Mutating a nanobody against a hemerythrin domain-containing protein

The surface this nanobody covers is helical, with a hydrophobic center of leucine, alanine and other nonpolar side chains and a rim of charged and polar ones. It belongs to a hemerythrin domain-containing protein from Rhodocyclales. All structures and binding outcomes here are computational estimates, and none has been measured.

Target sequence: MRKLPLRLKHLSQEHRAALLLSAAGRDAMPQDDSDLPSFVKGVCTIFQQEMEPHFQEEERHVLPRLRELGRDDLADRTLAEHNQMRALITQMGEAPTSAMVRDFSTVLQGHVEFEEGVVWDVLESSRDLVLNEA

Starting nanobody: EVQLVESGGGLVQPGGSLRLSCVGSGRGFDKYIVGWYRQAPGQEPEFLARILLEIFAEYADSVKGRFTISRDLAKSTVYLQMDYLKPEDTAVYYCNADDYRRDTEAWGQGTQVTVSS

Predicted structure:
């Protein structure tokens, strides 16, 4: 069993909803065009209510630790992917397309896999006391 | 704490349809991921479908196109519509509610679905 710092464990729990949203964007699309606006509104809403705070938590508490460990490469990639998703959400909110939903879903899945597979491993090895705070 | 009650199981002929219901009670149910699993005797439980809110649904490949999960937040109910049923769909079907933020979950008691001539 992977033993994660408490903050990373809490972030991983939120990733379960993100992965479901990602799967829904891949599996539920394309649907009837009449369903697309409602689906996109749901994506944008959960992004603002759940994912944006999640990204801010990572940016405030996880990325600085990566930089302290000399891993600016991981911190920069994380931030770039967050901003890519923010841009996609803005675009979808203005003029949604099925392709945008699939693009967002693909980026989101890859981002979660990157964090869980690479970023968490680096931070778990550091035994960082700040990351064990909730 | 969330409590779940499944209903709608029964005996149906191959090619038929059933609609399962899972009624949730307890604070916060509307924010949980709710899913359906099934287990045949001597087999491991199998994930079928899960839903977040009323619109974000995921399906196992084995049931895509035949099963549809839906949710009515106002009624605190999640449904599994099962079409084109086959004998291999025979199993006990369970509802699961995943409170992912607290890393806890609840299970229903299960409802038997039997597909037979």
């Amino acid at each position: 069993m992977r033993k994660l710092p408490l903050r990373l464990k809490h972030l991983s729990q939120e990733h379960r909803a993100a992965l479901l949203l990602s799967a829904a964007g891949r599996d539920a699309m394309p649907q009837d065009d009449s369903d697309l606006p409602s689906f996109v509104k749901g994506v944008c809403t959960i992004f603002q209510q759940e994912m944006e705070p999640h990204f801010q938590e990572e940016e405030r508490h996880v990325l600085p630790r990566l930089r302290e460990l000399g891993r600016d490469d991981l911190a920069d990639r994380t931030l770039a992917e967050h901003n890519q998703m923010r841009a996609l959400i803005t675009q979808m909110g203005e003029a949604p397309t099925s392709a945008m939903v699939r693009d967002f879903s693909t980026v989101l899945q890859g981002h979660v896999e990157f964090e869980e597979g690479v970023v968490w491993d680096v931070l778990e090895s550091s035994r960082d006391l700040v990351l064990n705070e909730a | 704490e969330v409590q779940l009650v499944e209903s709608g199981g029964g005996l149906v002929q191959p090619g038929g349809s059933l609609r399962l219901s899972c009624v949730g009670s307890g604070r916060g149910f509307d924010k949980y991921i709710v899913g359906w699993y099934r287990q045949a005797p001597g087999q491991e439980p199998e994930f079928l479908a899960r839903i977040l809110l009323e619109i974000f649904a995921e399906y196992a490949d084995s049931v895509k196109g035949r099963f549809t999960i839906s949710r009515d937040l106002a009624k605190s109910t999640v449904y599994l519509q099962m079409d084109y049923l086959k004998p291999e769909d025979t199993a006990v079907y369970y509802c699961n509610a995943d409170d992912y933020r607290r890393d806890t979950e609840a299970w229903g008691q299960g409802t038997q679905v039997t597909v037979s001539s």

Residues are numbered sequentially along each chain, so nanobody positions may differ from standard antibody numbering. In the starting model, the binder's CDR2 loop lies across the hydrophobic center, with F56 against target L21, A24, F39, G42, V43 and I46. CDR3 meets the polar stretch around target Q13, E14 and R16. Each design adds mutations to the baseline, meaning the best binder so far.

1. I55Q with A57W leaves predicted binding about the same. In CDR2, glutamine keeps the contact that isoleucine makes with target F39. Alanine 57 only grazes target L20, A23 and A24, whereas the much larger tryptophan rests against target D27 and A28. Elsewhere, binder R101 loses its backbone hydrogen bond to target Q13, which may offset the added contact. The starting nanobody remains the baseline.

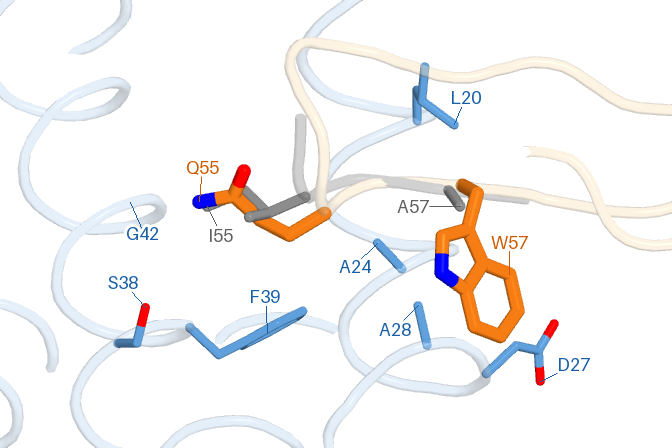
I55Q and A57W near target D27, A28 and F39, with old side chains in gray, new ones in orange and target residues in blue. Each close-up shows one of several predicted models, with close polar atoms joined by dashes; the text counts only contacts that most of the models share.

2. Together, I33T, D99T and R101K are predicted to weaken binding greatly. The variant cannot be placed reliably on the target, so only the old contacts guide us. Binder I33, in CDR1, lies against target A17 and L20, a nonpolar setting that may suit threonine less well. In CDR3, D99 has no consistent target contact, while R101 forms salt bridges with target E14 and E50. No single mutation can be blamed, and all are dropped.

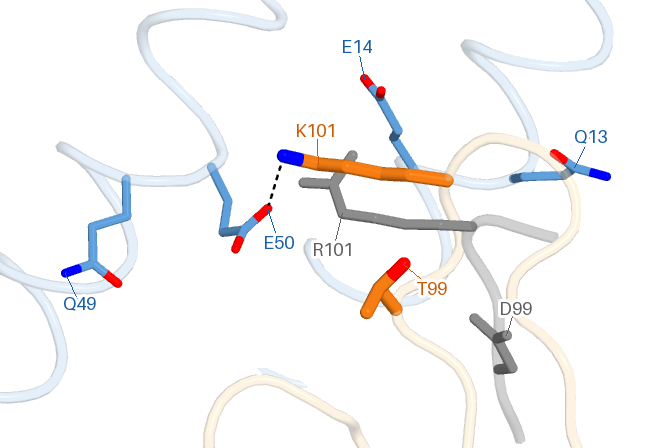
R101K and D99T, shown with target Q13, E14, Q49 and E50.

3. I33V plus D98A badly underperforms in silico, and again the binding geometry is uncertain. Valine offers less hydrophobic surface to target A17 and L20. Alanine removes the CDR3 carboxylate that pairs with target R16. Either loss could matter, and the baseline stands.

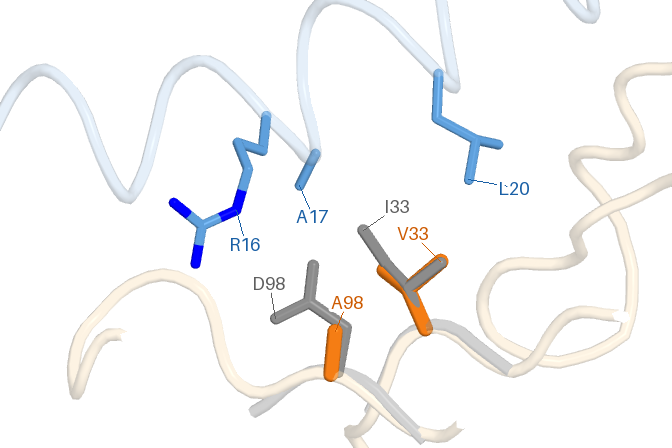
I33V and D98A near target R16, A17 and L20, with the variant laid onto the baseline's pose.

4. The pair L53P and D103I is expected to hurt severely. No trustworthy complex emerges. In the baseline, binder L53 contacts target I46, and proline could distort CDR2 at that point. Binder D103 lies against target Q13 and forms a salt bridge with R16, which isoleucine cannot do. Neither mutation is kept.

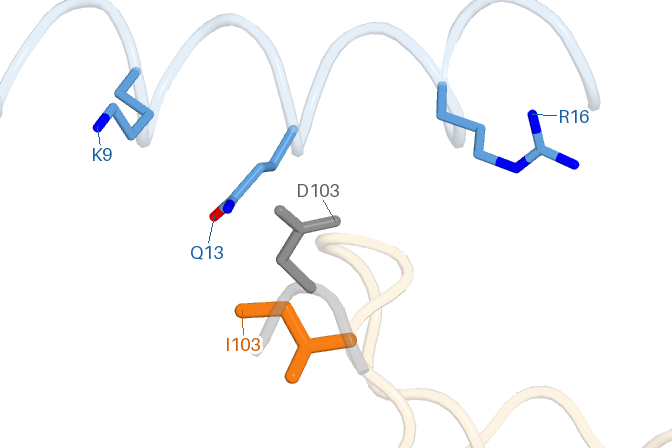
D103I beside target K9, Q13 and R16.

5. With F56G, E58Y and Y100N, the nanobody is predicted to bind far more weakly, and its placement is unreliable. Glycine removes the ring that covers so much of the hydrophobic center. Asparagine replaces another ring, which lies along target E14, R16 and A17, and tyrosine replaces a glutamate touching target A23. Losing the aromatic surface is a plausible cause, though the effects cannot be separated. The baseline is unchanged.

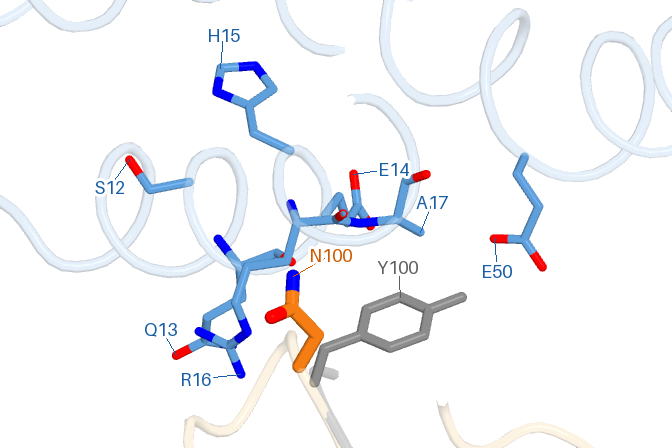
Y100N near target Q13, E14, R16 and A17, with the variant laid onto the baseline's pose.

6. L52Y alone is predicted to diminish binding sharply. Leucine at this CDR2 position touches target L20. Tyrosine keeps that contact, reaches target A17 and hydrogen bonds to E50. However, binder I33 loses target A17, and binder F56 loses target F39 and G42. The tyrosine apparently gains its contacts at the expense of its neighbors, so we judge a mutation by the whole interface. It is discarded.

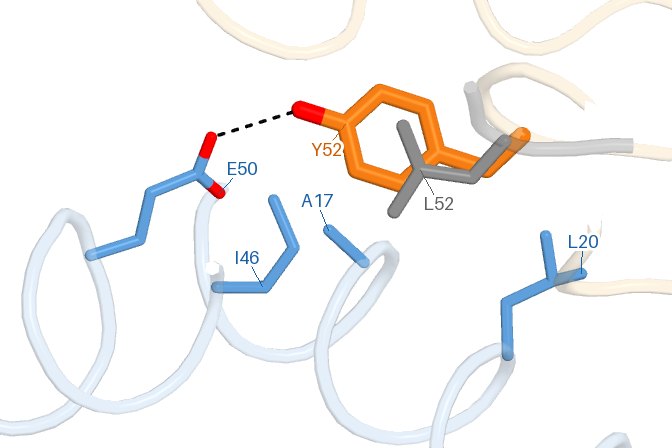
L52Y among target A17, L20, I46 and E50.

7. The combination I55Q, A57W and Y59M is predicted to strengthen binding. Binder W57 again lies against target D27 and A28, while Q55 now only brushes the area around target F39. Y59 has no consistent target contact, but M59 makes a backbone hydrogen bond to target D27. Because design 1 differs only at position 59, Y59M makes the difference in this background, perhaps by letting the backbone settle closer to the target. The gain comes even though binder K64 approaches the like-charged target R26. All three mutations enter the baseline.

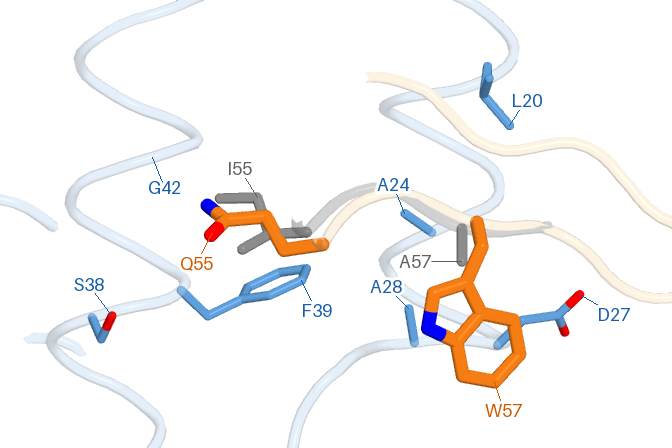
A57W and I55Q, shown with target A24, D27, A28, S38 and F39.

8. L52W with R101E outperforms the baseline in silico. Where leucine touches only target L20, tryptophan spans A17, L20, I46 and E50. Unlike the tyrosine in design 6, it leaves the contacts of binder F56 intact, so shape and fit probably matter more than size, although the background also differs. E101 keeps the backbone hydrogen bond to target Q13 but trades a salt bridge with target E50 for a nearby like charge. Binder Q55 also gains a hydrogen bond to the backbone of target S38. The tryptophan is the more natural explanation, but neither mutation is tested alone. Both are carried forward.

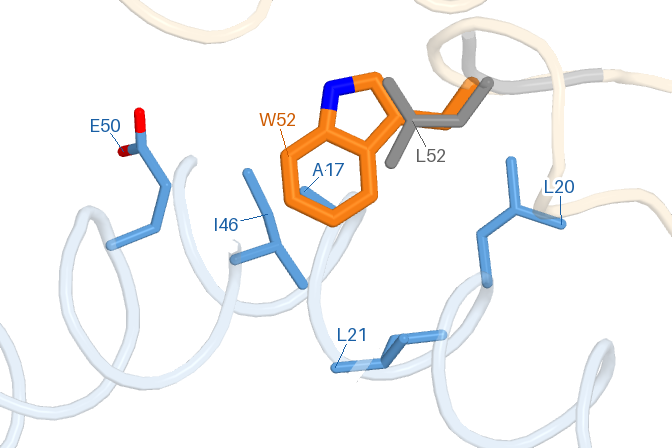
L52W among target A17, L20, L21, I46 and E50.

9. Changing CDR3 with D98W, R102H and D103H is predicted to weaken binding substantially. In the baseline, binder D98 pairs with target R16, and D103 with both K9 and R16. These salt bridges vanish: W98 lies against target Q13, and H103 contacts target H10 and hydrogen bonds to E14. H102 loses the arginine's faint contact with Q13, and binder M59 loses its hydrogen bond to target D27. The new contacts seem a poor exchange for the charge pairing, and we keep the baseline.

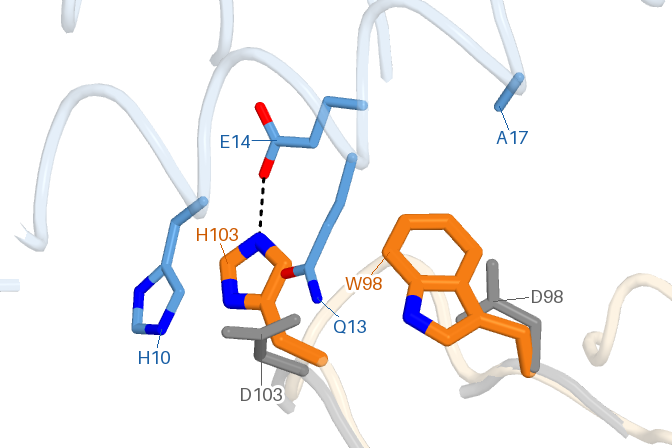
D103H and D98W near target H10, Q13, E14 and A17, with the old binder laid onto the new pose.

10. E101D and D103E together are expected to hurt a great deal. Both preserve charge and alter only side chain length. The shorter D101 loses the backbone hydrogen bond to target Q13 and sits near the acidic E14 as well as E50. The longer E103 retains the salt bridge with target K9 but loses R16. Binder Y100 also loses a backbone hydrogen bond to Q13. Exact placement of the carboxylates appears to matter, and the pair is dropped.

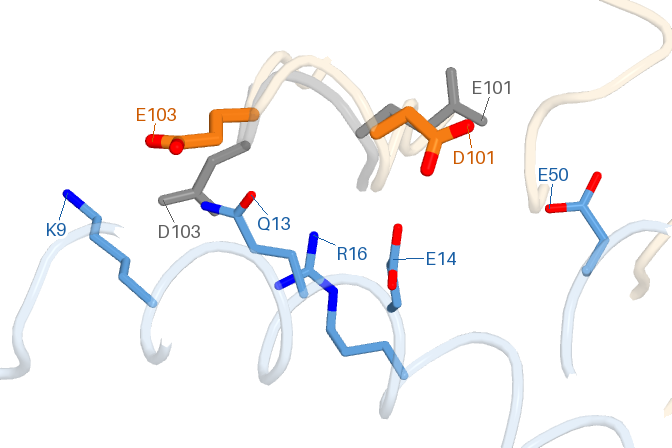
D103E and E101D with target K9, Q13, E14, R16 and E50.

11. Y32S is predicted to boost binding. Neither tyrosine nor serine at this CDR1 position contacts the target consistently, and the only other change is that binder Q55 loses its hydrogen bond to target S38. The contacts do not explain the gain, though an indirect effect on loop shape is possible. S32 joins the baseline.

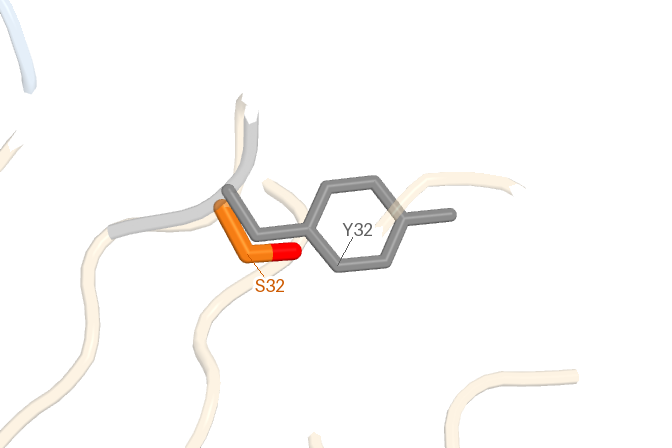
Y32S, with no target residue close enough to be drawn.

12. R50K makes no appreciable difference to predicted binding. Both of these long, basic CDR2 side chains lie against target L20, and binder F56 now touches L20 too. The position probably contributes through its hydrocarbon stem, which either residue can supply. The baseline keeps arginine.

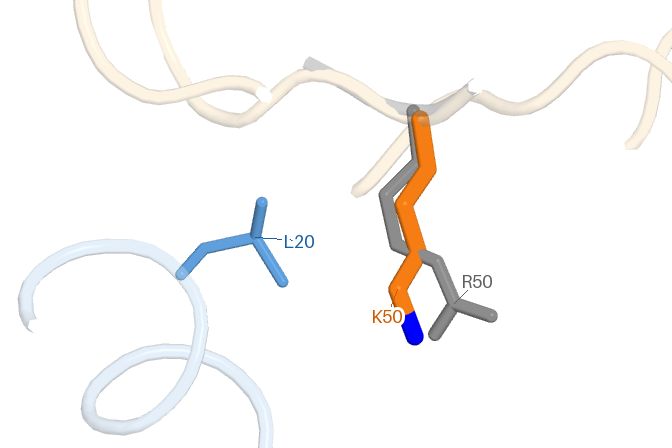
R50K beside target L20.

13. A design carrying Q55I, W57P and E101R is predicted to bind much more weakly. Two of these restore starting residues, and both gain contacts: I55 meets target G42 and I46, and R101 forms salt bridges with target E14 and E50. Proline, however, gives up the tryptophan's contact with target D27 and A28. Binder M59 also loses its hydrogen bond to D27, and R50 loses target L20. Disruption of CDR2 by proline is a reasonable suspect, though it is not isolated. None of the mutations is retained.

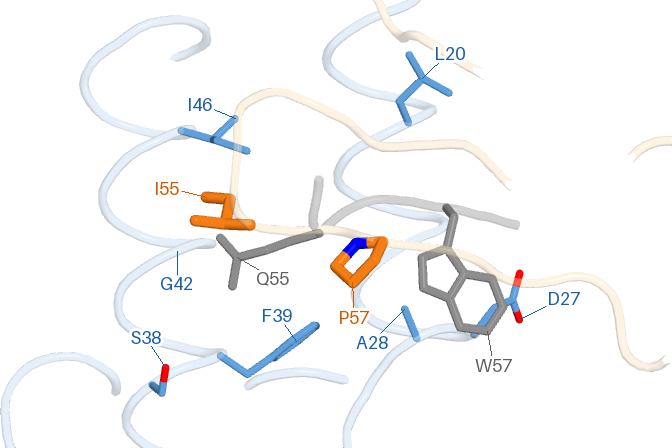
Q55I and W57P near target D27, A28, G42 and I46.

14. F56Y performs about as well as the baseline in silico. The ring still contacts target L21, A24, F39 and I46, and adds L20. Nonpolar contact with target G42 and V43 gives way to hydrogen bonding with their backbone, which may just repay the cost of burying a hydroxyl. Phenylalanine stays.

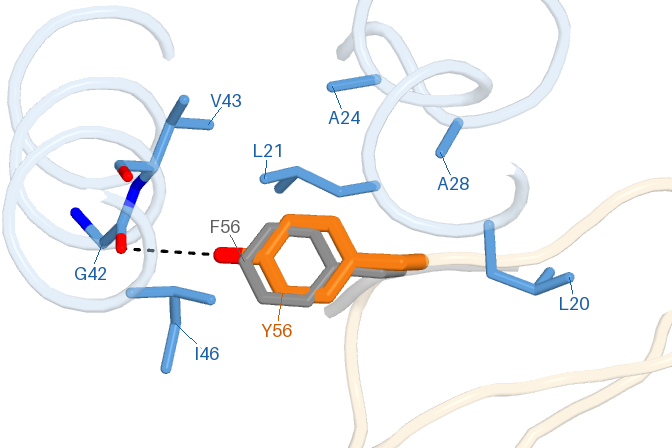
F56Y among target L20, L21, A24, G42, V43 and I46.

15. K31R, L53I and Q55W are together predicted to diminish binding. In CDR1, arginine preserves the lysine's salt bridge with target E50, and in CDR2 isoleucine preserves the leucine's contact with target I46. W55, despite its bulk, only skims target A28 and F39, making as little firm contact as glutamine. Binder F56 meanwhile loses F39, possibly through crowding by its altered neighbors. The baseline holds.

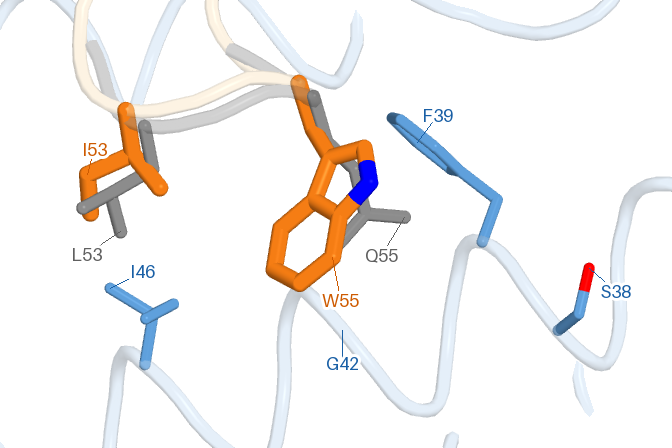
Q55W and L53I near target S38, F39, G42 and I46.

The best binder is design 11, which carries Y32S, L52W, I55Q, A57W, Y59M and R101E. It is predicted to bind far more tightly than the starting nanobody, and its interface is modelled with confidence.

Final nanobody: EVQLVESGGGLVQPGGSLRLSCVGSGRGFDKSIVGWYRQAPGQEPEFLARIWLEQFWEMADSVKGRFTISRDLAKSTVYLQMDYLKPEDTAVYYCNADDYERDTEAWGQGTQVTVSS

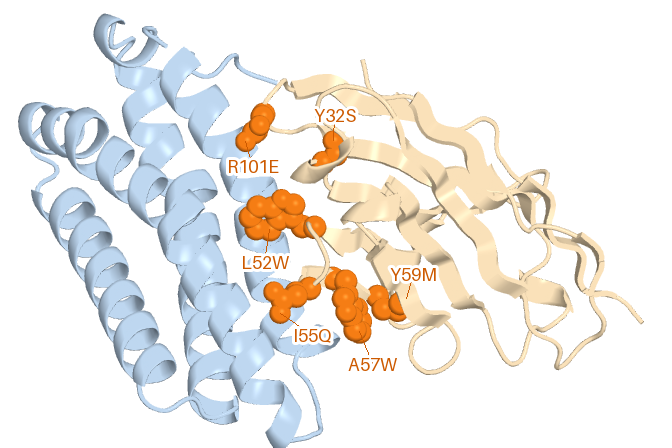
The final complex, with the target in pale blue, the binder in pale orange and the side chains that differ from the start as orange spheres.

The predictions favor a binder that covers this target's hydrophobic center with well-fitted nonpolar side chains. Binder position 56 takes phenylalanine or tyrosine against target L21, A24, F39 and I46. Tryptophan at 52 spans target A17, L20 and I46, supported by binder I33 and L53, while position 50 accepts arginine or lysine.

At the rim, the models favor aspartates at binder 98 and 103 facing target R16 and K9, with binder Y100 along target Q13, E14 and A17. Near target D27, they favor binder W57 together with M59, beside a salt bridge from framework K64. Binder K31 pairs with target E50, and serine is preferred to tyrosine at binder 32 for reasons that remain unclear.

The clearest single mutation to avoid is L52Y. Designs that put proline in CDR2, shrink I33, remove the rings at 56 and 100, or replace the aspartates at 98 or 103 also fare poorly in the predictions, although each carries several mutations at once. Above all, the models suggest avoiding new contacts that come at the cost of the existing hydrophobic fit or the salt bridges to target R16.